Tuning a minibinder against a DUF4387 domain-containing protein

The binder covered a face built mostly of beta strands on a DUF4387 domain-containing protein from Pseudomonadota. Exposed hydrophobic side chains lay there among charged ones, with loops and a short stretch of helix completing the site. All structures and binding effects described here were predicted by computer, and none was measured.

Target sequence: MTTVPLSSLATVIRSKNAGPFLLTFDVMFEDAAHFDTVWESGRFTKPAMAELFGVEENAITSIFAVPRGQAIKVTMRRQLPQGKLGESDMYGCQQHAPLLDLAIPLRVA

Starting binder, 70 residues: DEYFIVNVDGDEYHVRLYQDPDGNWILEIEVFKDGKEYFFFIFIFKDDDDVDVYASYEDDDGKLKFIFLN

The binder laid its own strands across this face, covering target V12, M28, F64 and V66 and pairing acidic side chains with target R14, R68 and K73. Each trial was compared with the parent, the best design up to that point.

Trial 1 made the change F39L in the binder's fourth strand, where phenylalanine rested against target R68. It was expected to help and was carried forward. Leucine kept that contact, while binder E37 gained a salt bridge to the same arginine. The smaller side chain may have given the charges room to meet.

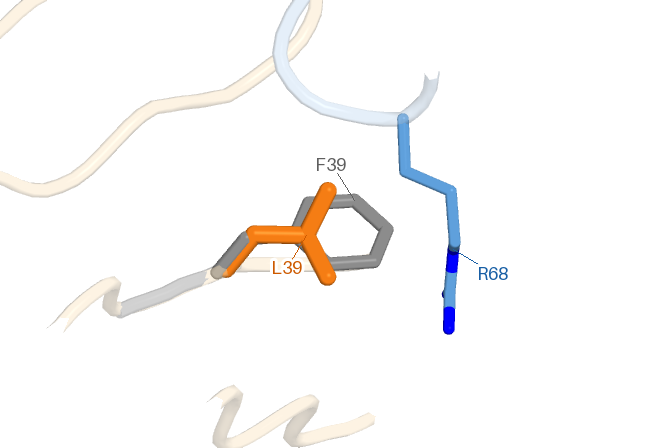
F39L beside target R68, with the old side chain in gray, the new one in orange and the target in blue. These views use one predicted model apiece and draw its polar contacts as dashes; the text follows the consensus of the predictions, so the two can differ.

Trial 2 tested F66M in the sixth strand, replacing a ring that lay against target M28 and F29. This was expected to reduce affinity, so the parent stayed. Methionine touched target M28 and E30 but not F29, and binder D52 lost its salt bridge to target R14. A flexible chain probably filled this spot less well than a flat ring.

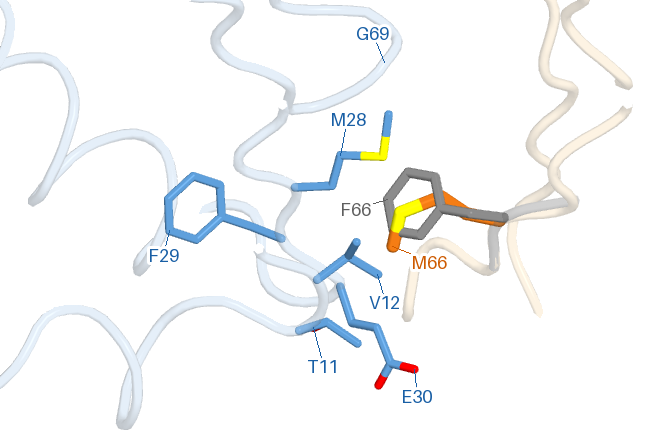
F66M among target V12, M28, F29, E30 and G69.

In trial 3, N70H altered the binder's C-terminal residue, which only grazed target R14 and K16. The change was expected to hurt and was dropped. Histidine formed hydrogen bonds to target K16 through both backbone and side chain, so the contacts did not explain the result.

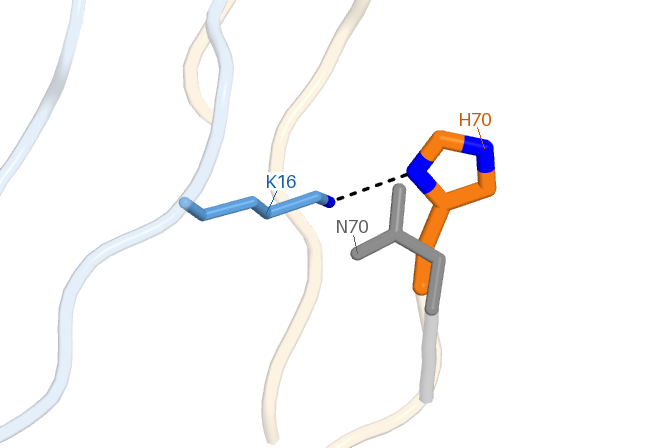
N70H beside target K16.

Trial 4, F41Y, added a hydroxyl to a fourth-strand ring lying on target V66 and G69. Predicted affinity stayed about level, and the parent was retained. Tyrosine kept both contacts and hydrogen-bonded to the backbone of target G69, perhaps only repaying the cost of taking those polar groups out of water.

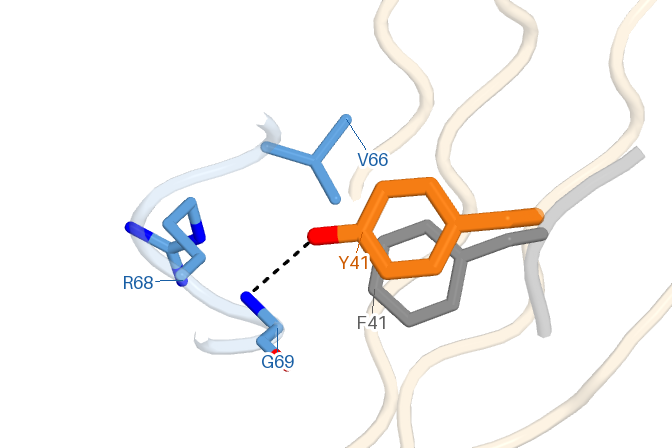
F41Y with target V66, R68 and G69.

Trial 5 introduced F45Y in a binder loop, where phenylalanine touched target A18, T24 and K73. Expected to enhance affinity, it joined F39L in the parent. Tyrosine stayed against target A18 and T24 and hydrogen-bonded to target K73. Elsewhere, binder P21 settled onto target S62 and F64, and binder D22 traded a salt bridge with target K46 for a hydrogen bond to target T61. Both the hydroxyl and this resettling may have contributed.

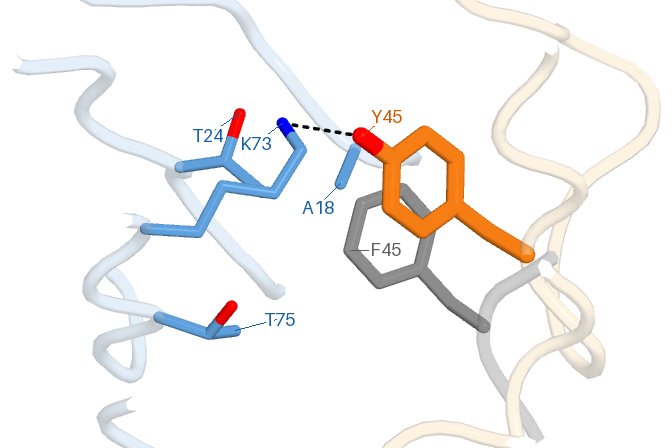
F45Y with target A18, T24, K73 and T75.

Trial 6, D47N, removed the charge from a loop residue with no lasting contact with the target. It was expected to make little difference and was not kept. Asparagine found no steady partner either, which suggested that this charge mattered little.

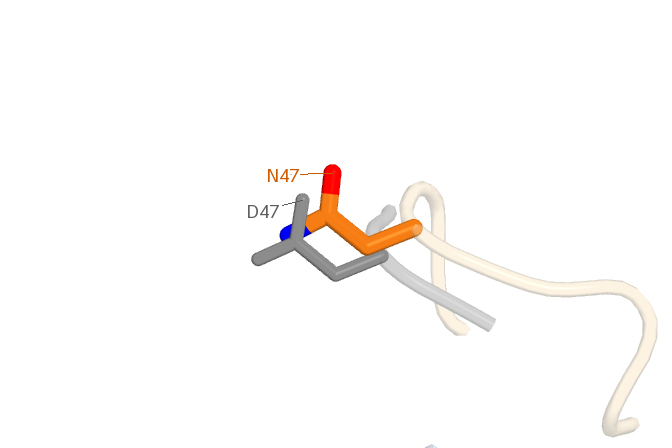
D47N, with no target residue near enough to draw.

Trial 7 used F41V to shrink the side chain covering target V66 and G69. Affinity was expected to fall, and phenylalanine stayed. Valine reached target V66 but not G69. Since tyrosine had been tolerated, the position seemed to need the reach of an aromatic ring.

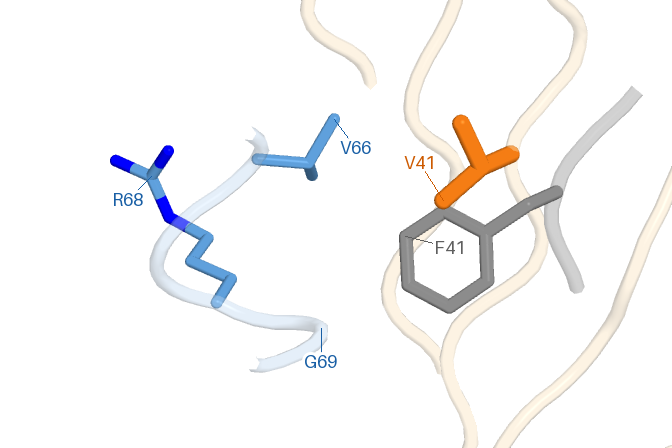
F41V with target V66, R68 and G69.

Trial 8 combined F41V/D47N, changing the ring on target V66 and G69 along with the unengaged loop aspartate. The pair was expected to hurt and was set aside. Valine again missed target G69, and asparagine again had no stable contact. The single changes pointed to F41V as the likely cause.

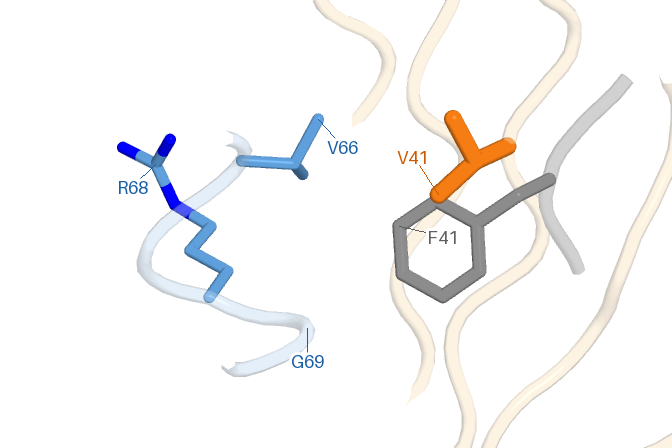
F41V from the paired change, with target V66, R68 and G69.

In trial 9, E37V replaced the fourth-strand glutamate that formed a salt bridge with target R68. It was expected to reduce affinity and was discarded. Valine made no steady target contact. Binder E28 picked up a bridge to the arginine, but apparently could not make up the loss.

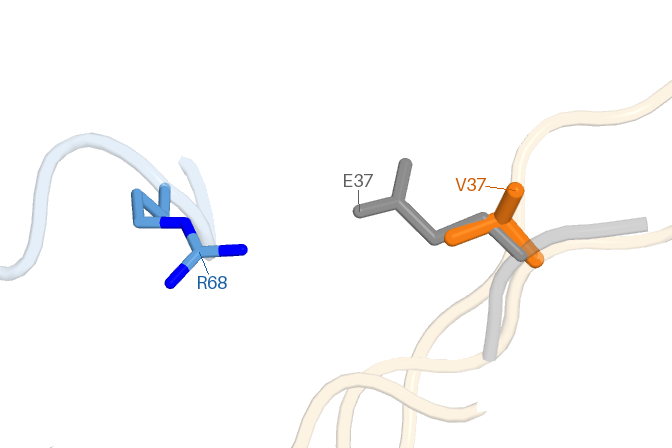
E37V near target R68.

Trial 10 made E28Q in the third strand, where the parent's glutamate only brushed target V66 and R68. This was expected to hurt substantially, leaving the parent in place. Glutamine still brushed target R68, so direct contacts hardly explained so large an effect. Charge acts at a distance, however, and the acid may have attracted the arginine without a steady bridge.

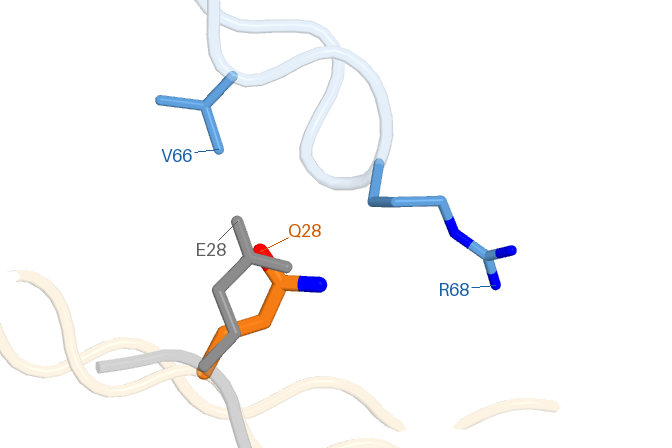
E28Q near target V66 and R68.

Trial 11, E30R, reversed the charge of a third-strand binder residue paired with target R68. The reversal was expected to reduce affinity sharply and was rejected. A salt bridge gave way to neighboring positive charges, making lost attraction and added repulsion the likely reasons.

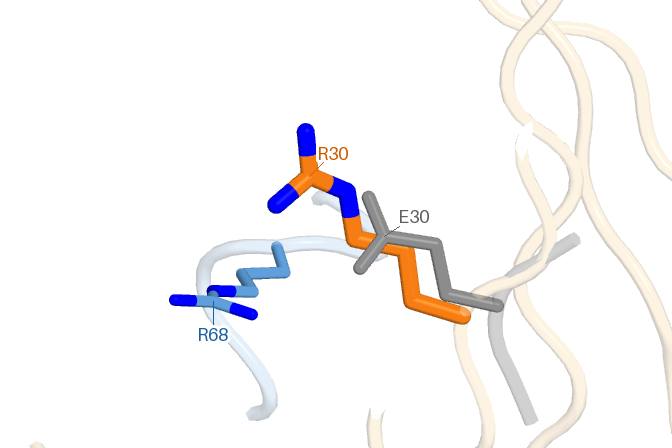
Binder change E30R beside target R68.

Trial 12 lengthened a second-strand acid with D20E, where aspartate sat against target F64. It was expected to hurt, and aspartate was retained. Glutamate still touched that ring, but binder P21 came away from target S62 and F64. The longer chain may have unsettled the adjoining loop, although similar shifts accompanied unrelated changes.

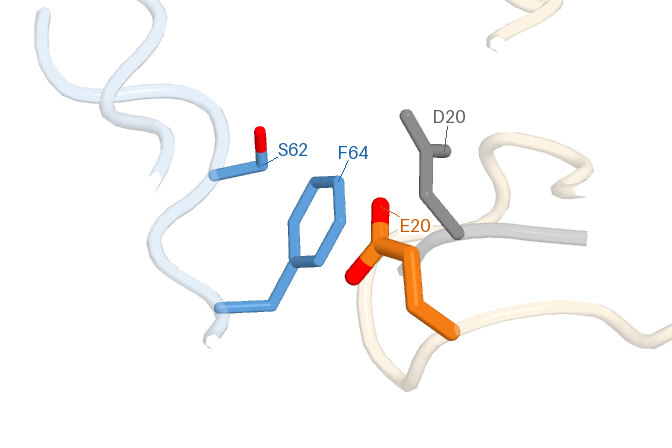
D20E with target S62 and F64.

Trial 13 tested Y45P, replacing the tyrosine that lay on target A18 and T24 and hydrogen-bonded to target K73. A large loss of affinity was predicted, so tyrosine stayed. Proline held none of those contacts. It lacked the aromatic surface shared by phenylalanine and tyrosine, and its constrained backbone may also have reshaped the loop.

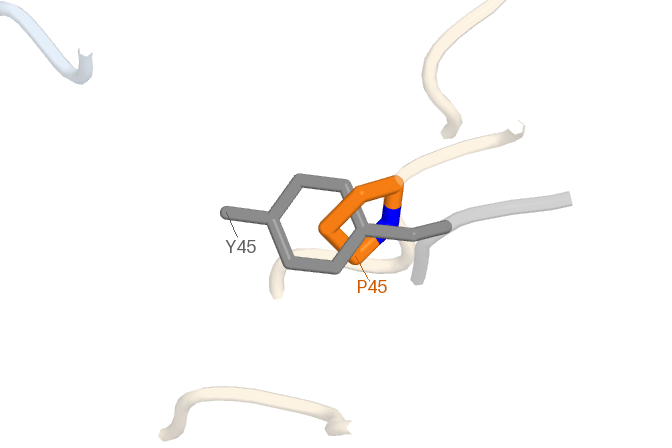
Y45P, with the old binder overlaid on the new pose and no target residue near enough to draw.

In trial 14, F68L changed a sixth-strand ring spanning target V12, R14 and M28. This was expected to hurt greatly and was not adopted. Leucine kept target R14 and M28 but lost V12. Being hydrophobic was apparently not enough on a patch this broad.

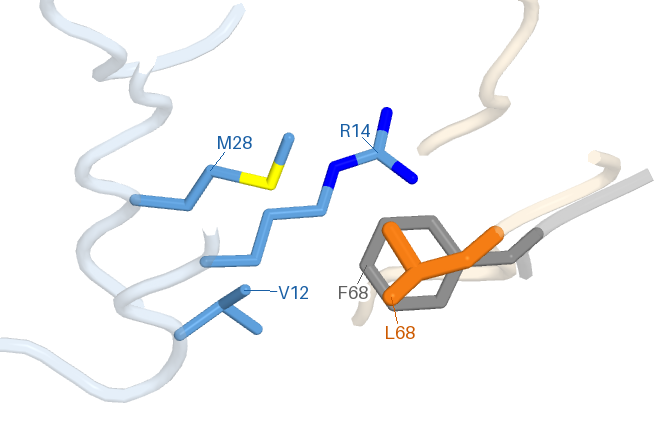
F68L with target V12, R14 and M28.

Trial 15 made E30D/Y54W, shortening the binder acid paired with target R68 and enlarging a fifth-strand ring on target M28. Together they were expected to reduce affinity markedly, and neither was kept. Aspartate preserved the salt bridge, while tryptophan touched target A71 and K73 as well as M28. Crowding by the ring or strain in the shorter bridge was possible, but neither change was tested alone.

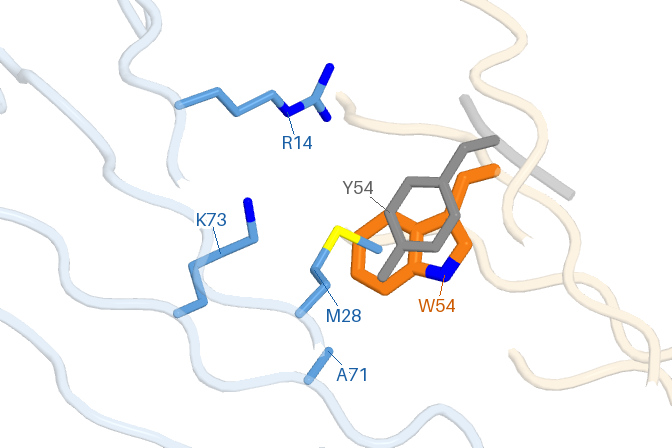
Y54W with target R14, M28, A71 and K73.

Trial 16, K65R, exchanged a sixth-strand lysine that leaned on target E30 and formed a salt bridge with it. The swap was expected to hurt, so lysine remained. Arginine made the same contacts, which left the result unexplained.

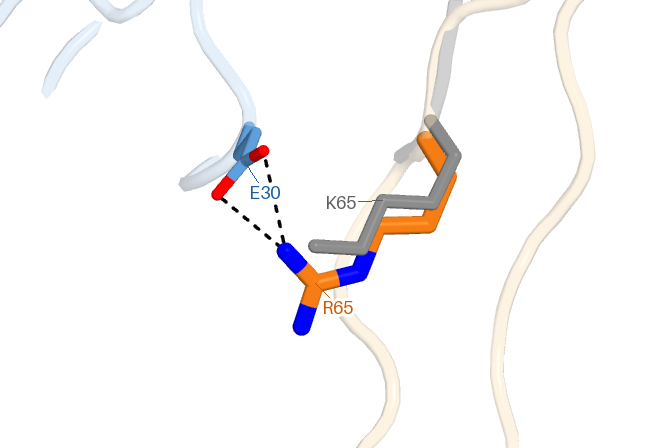
K65R beside target E30.

Trial 17 paired D22H/N70S. The loop aspartate had hydrogen-bonded to target T61 and S62, while the terminal asparagine skimmed target K16. The combination was expected to hurt severely and was dropped. Histidine touched target T61 without either hydrogen bond, and serine remained marginal. Losing those bonds was a plausible cause, though the two changes could not be separated.

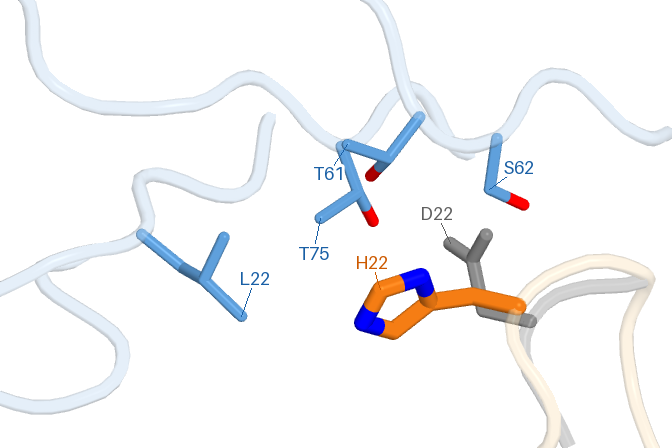
D22H with target L22, T61, S62 and T75.

Trial 18 tested D48N/F66Y. The loop aspartate had touched target A18 and G19, hydrogen-bonding to the glycine's backbone, and the phenylalanine had rested on target M28 and F29. The pair was expected to enhance affinity and was carried forward. Asparagine bonded instead to the backbone of target A18. Tyrosine kept the ring contacts and added hydrogen bonds to the backbone of target F29, G69 and Q70, and binder E28 bridged to target R68. A ring with a polar tip plausibly suited this site, but neither change could be credited alone.

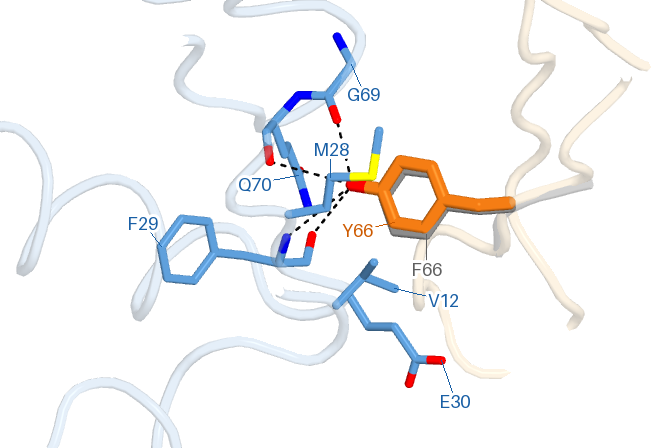
F66Y among target M28, F29, G69 and Q70.

The best design overall carried F39L/F45Y/D48N/F66Y and was predicted to bind far better than the starting binder.

Final binder: DEYFIVNVDGDEYHVRLYQDPDGNWILEIEVFKDGKEYLFFIFIYKDNDDVDVYASYEDDDGKLKYIFLN

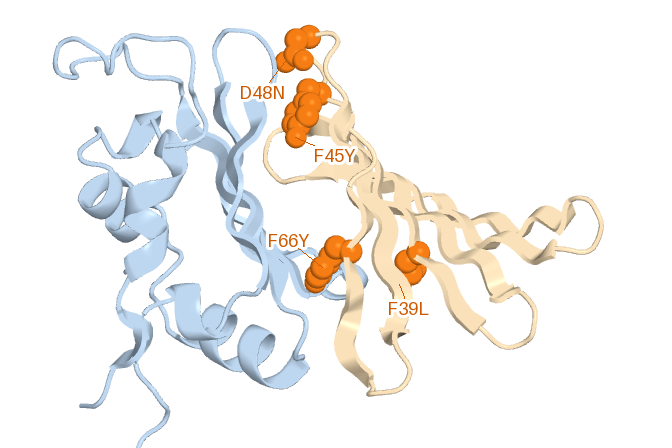
The whole final complex, with the target in pale blue, the binder in pale orange and the side chains that differ from the start as orange spheres.

For this target, the predictions favored aromatic rings across the exposed strands: binder position 41 over target V66 and G69, position 45 over target A18 and T24, position 66 over target M28 and F29, and position 68 across target V12, R14 and M28. Every nonaromatic replacement tried at these positions was expected to hurt. Tyrosine was neutral at 41, favored at 66 in company with binder N48, and favored at 45, although its hydrogen bond to target K73 was absent from the final model. Binder F43, D52 and L64 also sat in the interface but were never varied.

Around the rings, the predictions favored glutamates at binder positions 28, 30 and 37 near target R68, with leucine at 39 against that arginine. They also favored keeping binder D20 on target F64, binder K65 opposite target E30 and, less certainly, binder D22 beside target T61 and S62. The changes they argued against most strongly were removing or reversing the charge at binder 28 and 30, respectively, placing proline at 45 and trimming the ring at 68. Added contacts alone did not reliably raise predicted affinity.